The target was the BRCT domain of DNA ligase from Desulfitobacterium hafniense: AKPQIFAGKSIVVTGSLQRWDRHYVETMIEEFGGKAASSVSKKTAFVVAGEKAGSKLAKAKELGIPVLSEEEFAELLP

The starting binder was a 121-residue nanobody: AVQLQASGGGFVQPGGSLRLSCAASGFEVNNKQMGWFRQAPGKEREFVSSIHSNLGITNYADSVKGRFTISRDNSKNTVYLQMNSLRAEDTATYYCAKFTYSLLLGKSAYWGQGTQVTVSS

The two are predicted to dock like this:
């Protein structure tokens, strides 16, 4: 069983990642108890952004939502 | 240069409490995955707790849930481990850690000198 480190947190993944594809990261988010959401809102805990992250990254910056690189996201994993 | 100083260990009776401190330099603790692990003589090092302060993410080993609380001080570059309801099996050297990841090296941790916690009658 995986620790539920993302319990209660809505997380958006966007852009092109280097190690993992977006779907795999979204699966990990849910395995650790989070919700992989499709859009950024004020309720979003953080965004994981790869290259060419487009409008979701812009929205995250507009709303002051923390933005993590793929490596910064990986640092959180057990 | 990254430096971590763990302190606050000591001798305490079962049921007692201690608060460990981890003062960091060379980086901001709030932006990093920080944590604690411990090692008793003859045992492998074990994860105790972790925190990412800016993201509000905490984790605890099952053996310490409900008894230990990890936190940070907003005005200091310091992470704390509040240890309540201590038991003999909590006796160990406790190490503060900064977790890192890179594509080349994978998951790793940096830690400094530990602080001894001894729980005994």
């Amino acid at each position: 069983a995986k620790p539920q480190i993302f319990a209660g947190k809505s997380i958006v993944v966007t852009g092109s990642l280097q190690r993992w594809d977006r779907h795999y990261v979204e699966t990990m988010i849910e395995e650790f108890g989070g919700k992989a959401a499709s859009s950024v809102s004020k309720k979003t805990a953080f965004v994981v952004a790869g290259e060419k992250a487009g409008s979701k990254l812009a929205k995250a910056k507009e709303l002051g939502i923390p933005v993590l690189s793929e490596e910064e996201f990986a640092e959180l994993l057990p | 240069a990254v430096q971590l100083q763990a302190s606050g260990g000591g001798f305490v009776q079962p049921g007692g409490s201690l608060r460990l401190s981890c003062a960091a330099s060379g980086f901001e603790v709030n932006n990093k995955q920080m944590g604690w692990f411990r090692q008793a003589p003859g045992k492998e090092r074990e994860f105790v707790s972790s925190i990412h302060s800016n993201l509000g993410i905490t984790n605890y080993a099952d053996s310490v849930k409900g008894r230990f609380t990890i936190s940070r001080d907003n005005s200091k570059n310091t992470v704390y481990l509040q240890m309540n309801s201590l038991r003999a099996e909590d006796t160990a050297t406790y190490y503060c850690a900064k977790f890192t990841y890179s594509l080349l090296l994978g998951k790793s941790a940096y830690w400094g000198q530990g602080t001894q916690v001894t729980v005994s009658s």

The site had a hydrophobic patch and an acidic helical stretch. With each chain numbered sequentially, the binder's CDR2 covered the patch: Leu55 lay against target Phe46, Pro66, Leu68 and Leu76, and Ile57 against target Ile5, Phe6 and Lys9. From CDR3, Tyr101, Leu103 and Lys107 met the helical stretch around target Glu71 and Glu75, along with nearby Arg19. Every structure and every verdict on binding was computed, not measured. Each round began from the template, the best design so far.

In round 1, mutating binder leucine 55 to valine sent predicted affinity far down. Leucine had nestled into the hydrophobic patch, whereas the variant could not be placed reliably. Valine was probably too short to fill the same space.

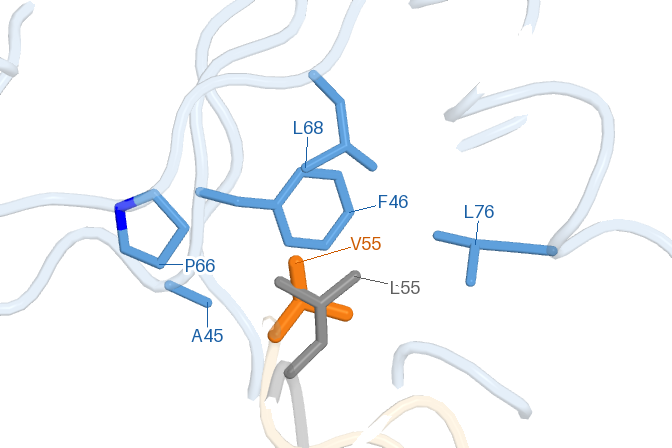
Leucine 55 to valine near target Phe46, Pro66, Leu68 and Leu76, with the old side chain gray, the new one orange and target residues blue. Only one of the repeated predictions is pictured each time, with dashes for its possible hydrogen bonds; some don't hold up in repeat predictions, and the text doesn't count them.

In round 2, predicted binding after threonine 58 to isoleucine and serine 102 to aspartate was weaker. Position 58 lost a glancing contact with target Ile5, and Asp102 put a negative charge beside target Glu71. Repulsion was a plausible cause, though neither mutation was tested alone.

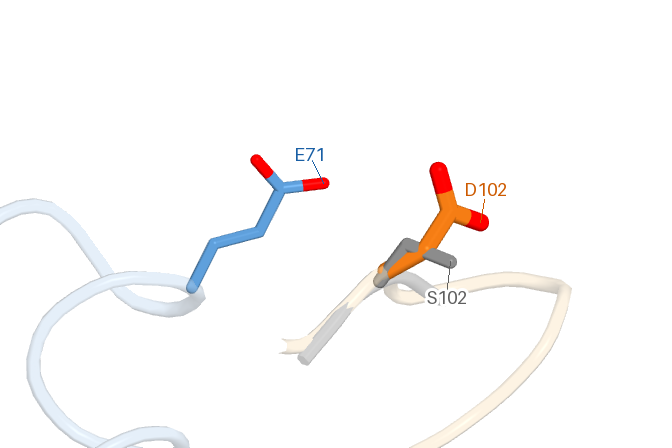
Serine 102 to aspartate beside target Glu71.

The round 3 mutations, threonine 58 to valine and leucine 103 to tyrosine, left predicted affinity about the same. Tyrosine kept leucine's contacts and added packing and a hydrogen bond with target Glu70, while Val58 made no lasting contact. The extra contacts brought no net gain, and the template stayed.

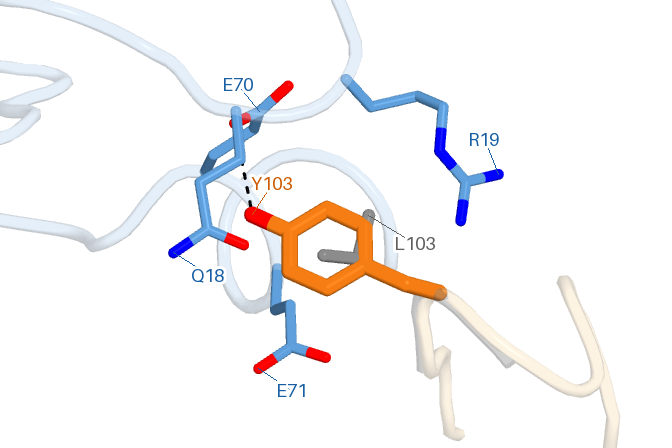
Leucine 103 to tyrosine among target Gln18, Arg19, Glu70 and Glu71.

Incorporating histidine 52 to isoleucine and phenylalanine 99 to arginine in round 4 was predicted to reduce affinity. His52 had rested on target Leu76, and Phe99 had grazed target Glu75. With no dependable model of the new complex, the cause remained unclear.

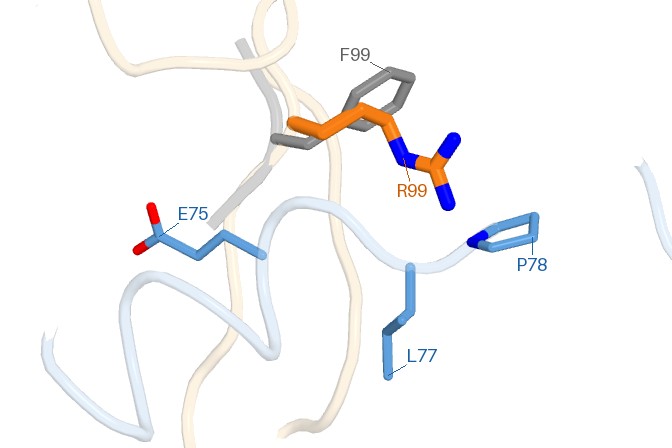
Phenylalanine 99 to arginine near target Glu75, Leu77 and Pro78.

With phenylalanine 99 to isoleucine and tyrosine 101 to phenylalanine in round 5, the modelled interaction was reinforced, and this design became the template. Without the hydroxyl, residue 101 lost its hydrogen bond to target Arg19, but it kept its ring contacts and gained a backbone hydrogen bond to target Glu75. Binder Lys107 also settled against Glu75, while position 99 remained marginal. The pair may have seated CDR3 better on the helix.

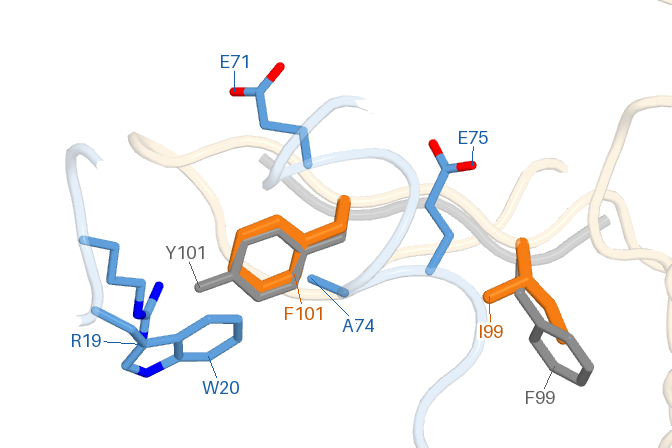
Tyrosine 101 to phenylalanine and phenylalanine 99 to isoleucine, with target Arg19, Glu71, Ala74 and Glu75.

In round 6, asparagine 54 to glutamine sent predicted affinity up, and the mutation was carried forward. Asparagine had made no consistent contact, whereas glutamine lay against target Pro66. Its extra methylene probably supplied the reach.

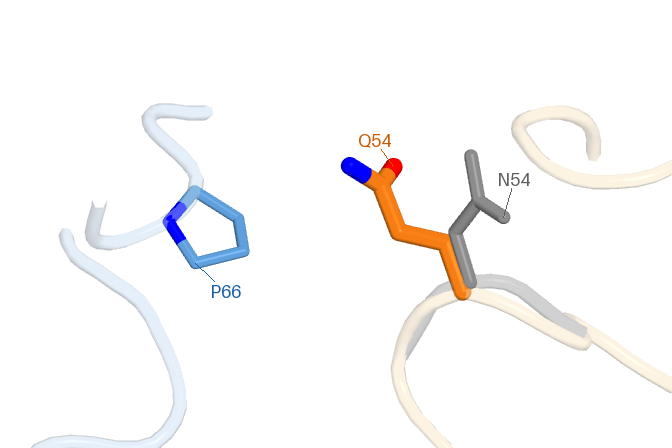
Asparagine 54 to glutamine beside target Pro66.

In round 7, predicted binding after glutamine 54 to arginine was weaker. Arginine still met target Pro66, and binder Ile57 even gained contact with target Leu76, so the contacts did not explain the loss.

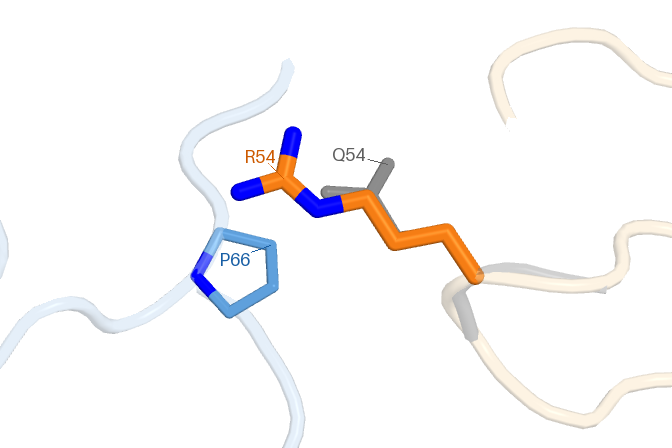
Glutamine 54 to arginine beside target Pro66.

The round 8 mutations, glycine 56 to aspartate and leucine 103 to phenylalanine, boosted predicted affinity, and both entered the template. Asp56 made a backbone hydrogen bond to target Lys9, which glycine had only brushed in the preceding template. Phe103 kept leucine's contacts, reached target Glu70 and added a backbone hydrogen bond to target Arg19, although binder Phe101 lost touch with that arginine. The broad ring, the negative charge near a lysine, or both may have helped.

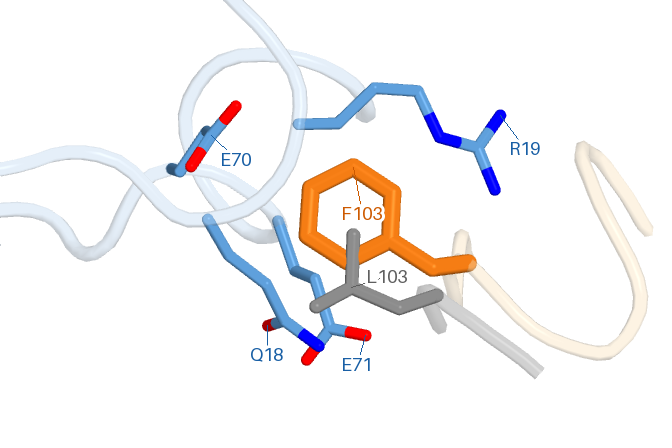
Leucine 103 to phenylalanine among target Gln18, Arg19, Glu70 and Glu71.

Incorporating isoleucine 57 to glutamine and phenylalanine 101 to asparagine in round 9 was predicted to reduce affinity sharply. Ile57 had covered target Ile5, Phe6 and Lys9, and Phe101 had lain along target Glu71, Ala74 and Glu75. No convincing pose emerged, perhaps because polar amides replaced nonpolar packing in both loops at once.

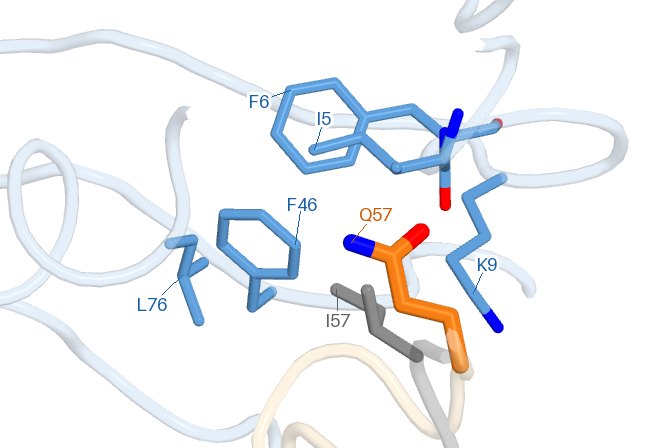
Isoleucine 57 to glutamine, with the variant laid onto the template's pose, near target Ile5, Phe6 and Lys9.

With leucine 55 to aspartate and phenylalanine 101 to histidine in round 10, the modelled interaction was severely undermined. The variant's placement was again uncertain. Burying a carboxylate in leucine's hydrophobic seat would be costly, and a smaller, more polar ring may have suited the helix less well, but the effects could not be separated.

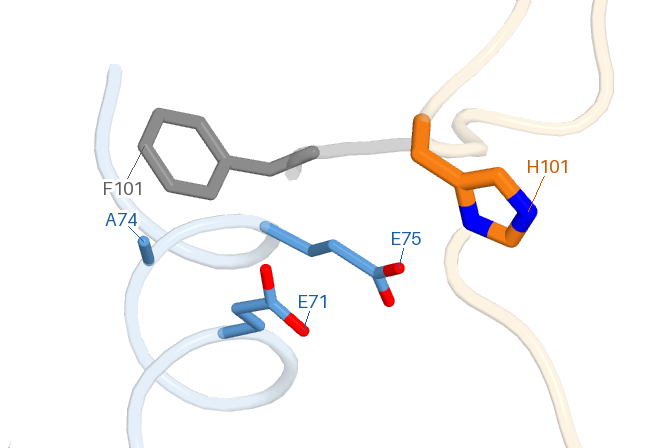
Phenylalanine 101 to histidine, with the variant laid onto the template's pose, near target Glu71, Ala74 and Glu75.

In round 11, serine 102 to asparagine left predicted affinity roughly flat, and it was not kept. Both side chains merely skimmed target Glu71, suggesting room for a neutral substitute, although binder Lys107 lost a hydrogen bond that it made in the template to the backbone of target Ala74.

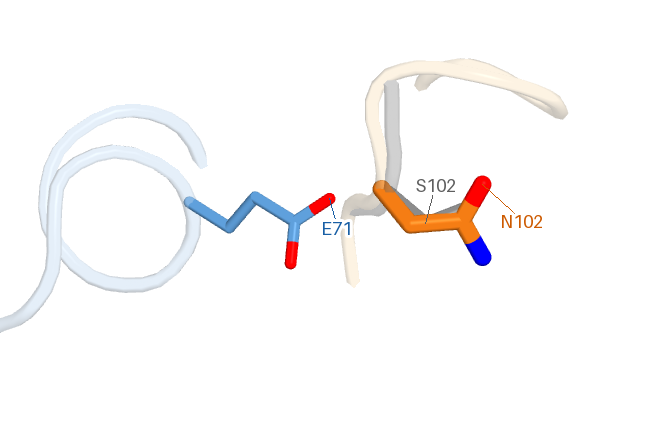
Serine 102 to asparagine beside target Glu71.

In round 12, predicted binding after asparagine 59 to glutamate was much weaker. Asparagine had sat against target Ile5, whereas glutamate only grazed it and Pro3. Binder Ile57 also came away from Ile5, and Lys107 lost its bond to target Ala74. A longer, charged side chain apparently unsettled this nonpolar edge.

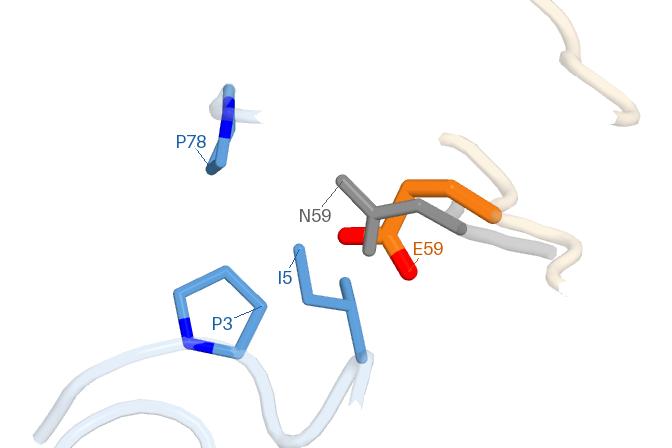
Asparagine 59 to glutamate near target Pro3, Ile5 and Pro78.

The round 13 mutations, serine 102 to arginine and phenylalanine 103 to arginine, heavily compromised predicted affinity. Arg102 found no stable partner, and Arg103 traded the ring's broad packing for a faint touch on target Arg19. Binder Phe101 regained Arg19, but Lys107 lost its bonds to the backbone of target Ala74 and Glu75. Despite the target's nearby glutamates, neither new arginine formed a salt bridge.

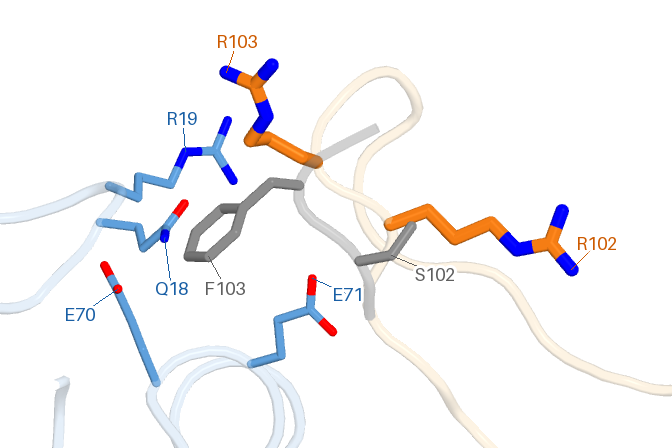
Phenylalanine 103 to arginine and serine 102 to arginine, with target Gln18, Arg19, Glu70 and Glu71.

Incorporating leucine 55 to phenylalanine in round 14 was predicted to reduce affinity greatly. The binder took a different pose, with the ring against target Ala49, Leu57, Val67, Leu68 and Ser69, and the backbone hydrogen bond moved from target Lys9 to Lys61. The ring presumably did not fit where leucine had.

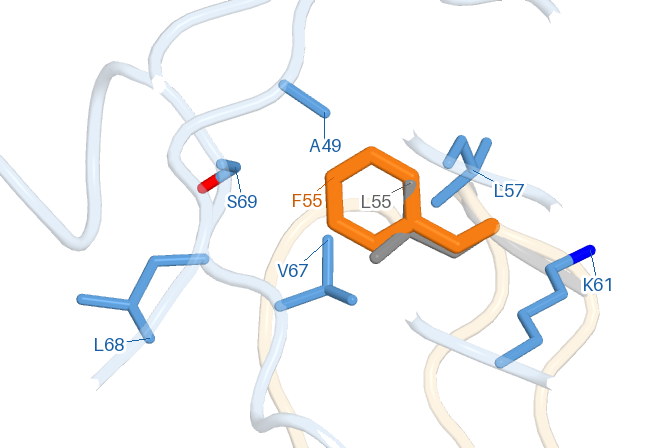
Leucine 55 to phenylalanine, with the old binder laid onto the new pose, near target Ala49, Leu57, Lys61 and Leu68.

With leucine 55 to isoleucine and isoleucine 57 to leucine in round 15, the modelled interaction was badly undermined. Ile55 kept the hydrophobic partners but lost the backbone hydrogen bond to target Lys9. Leu57 retained target Phe6 but left Ile5 and Lys9 for Leu76, and binder Lys107 lost its bond to target Ala74. Because these side chains are isomers, the result pointed to the importance of branching.

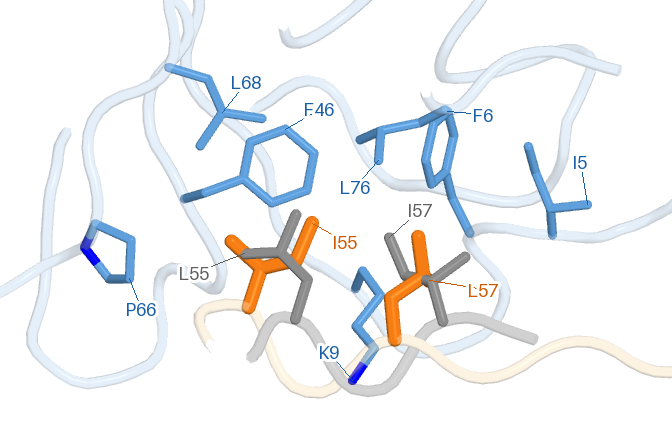
Leucine 55 to isoleucine and isoleucine 57 to leucine, with target Ile5, Phe6, Lys9, Phe46 and Leu76.

In round 16, phenylalanine 103 to methionine sent predicted affinity down. Methionine held none of the ring's contacts, and the interface shifted: binder Leu104 met target Ala74 and Glu75, Phe101 exchanged target Glu75 for Arg19, and Ile57 left target Ile5. A flexible chain seemed a poor substitute for the flat ring.

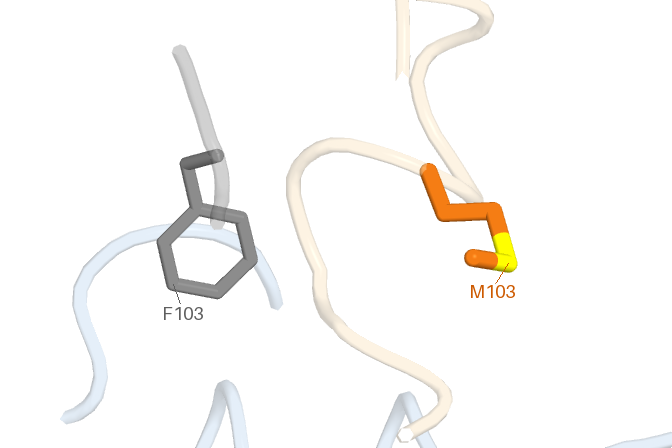
Phenylalanine 103 to methionine, with the old binder laid onto the new pose and no target residue near enough to draw.

In round 17, predicted binding after aspartate 56 to glutamine and isoleucine 99 to tyrosine was much weaker. Gln56 kept the backbone bond to target Lys9, and position 99 still only grazed target Glu75. Binder Phe103 gained target Trp20, while Lys107 lost its bond to target Ala74. These small shifts did not account for so large a drop, though lost charge or added bulk may have contributed.

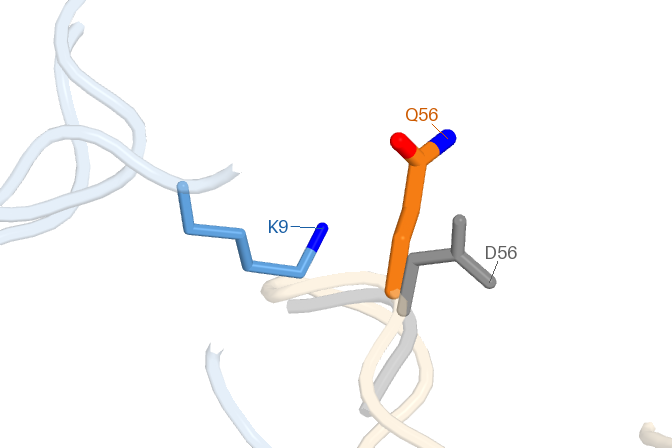
Aspartate 56 to glutamine beside target Lys9.

The best design was the round 8 template, predicted to bind far better than the start. It carried asparagine 54 to glutamine, glycine 56 to aspartate, phenylalanine 99 to isoleucine, tyrosine 101 to phenylalanine and leucine 103 to phenylalanine.

Its sequence was: AVQLQASGGGFVQPGGSLRLSCAASGFEVNNKQMGWFRQAPGKEREFVSSIHSQLDITNYADSVKGRFTISRDNSKNTVYLQMNSLRAEDTATYYCAKITFSFLLGKSAYWGQGTQVTVSS

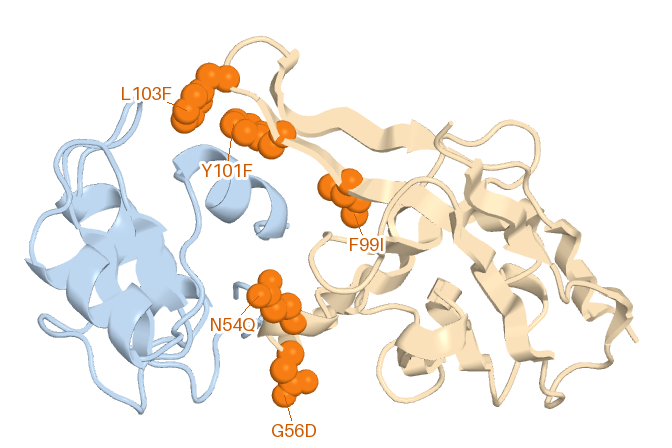
The whole final complex, with the target pale blue, the binder pale orange and the side chains that differ from the start as orange spheres.

On the target's hydrophobic patch, the predictions favored precisely shaped aliphatic side chains: leucine at binder position 55 and isoleucine at 57, flanked by neutral Asn59, with Gln33 and His52 resting on target Leu76. They preferred glutamine at 54, although its contact with target Pro66 was not evident in the final complex. Along the helix they favored phenylalanine at binder positions 101 and 103, with Lys107 hydrogen bonding to the target backbone and a small neutral residue at 102. Asp56, Ile99 and Phe101 belonged to the favored combination, but none was tested alone.

The predictions argued against resizing or rebranching the side chain at 55, against arginine at 54, glutamate at 59 or methionine at 103, and against combinations that put strongly polar or charged residues at 57, 101 or 103. Even on the acidic stretch, they favored aromatic packing and backbone hydrogen bonds over added positive charge.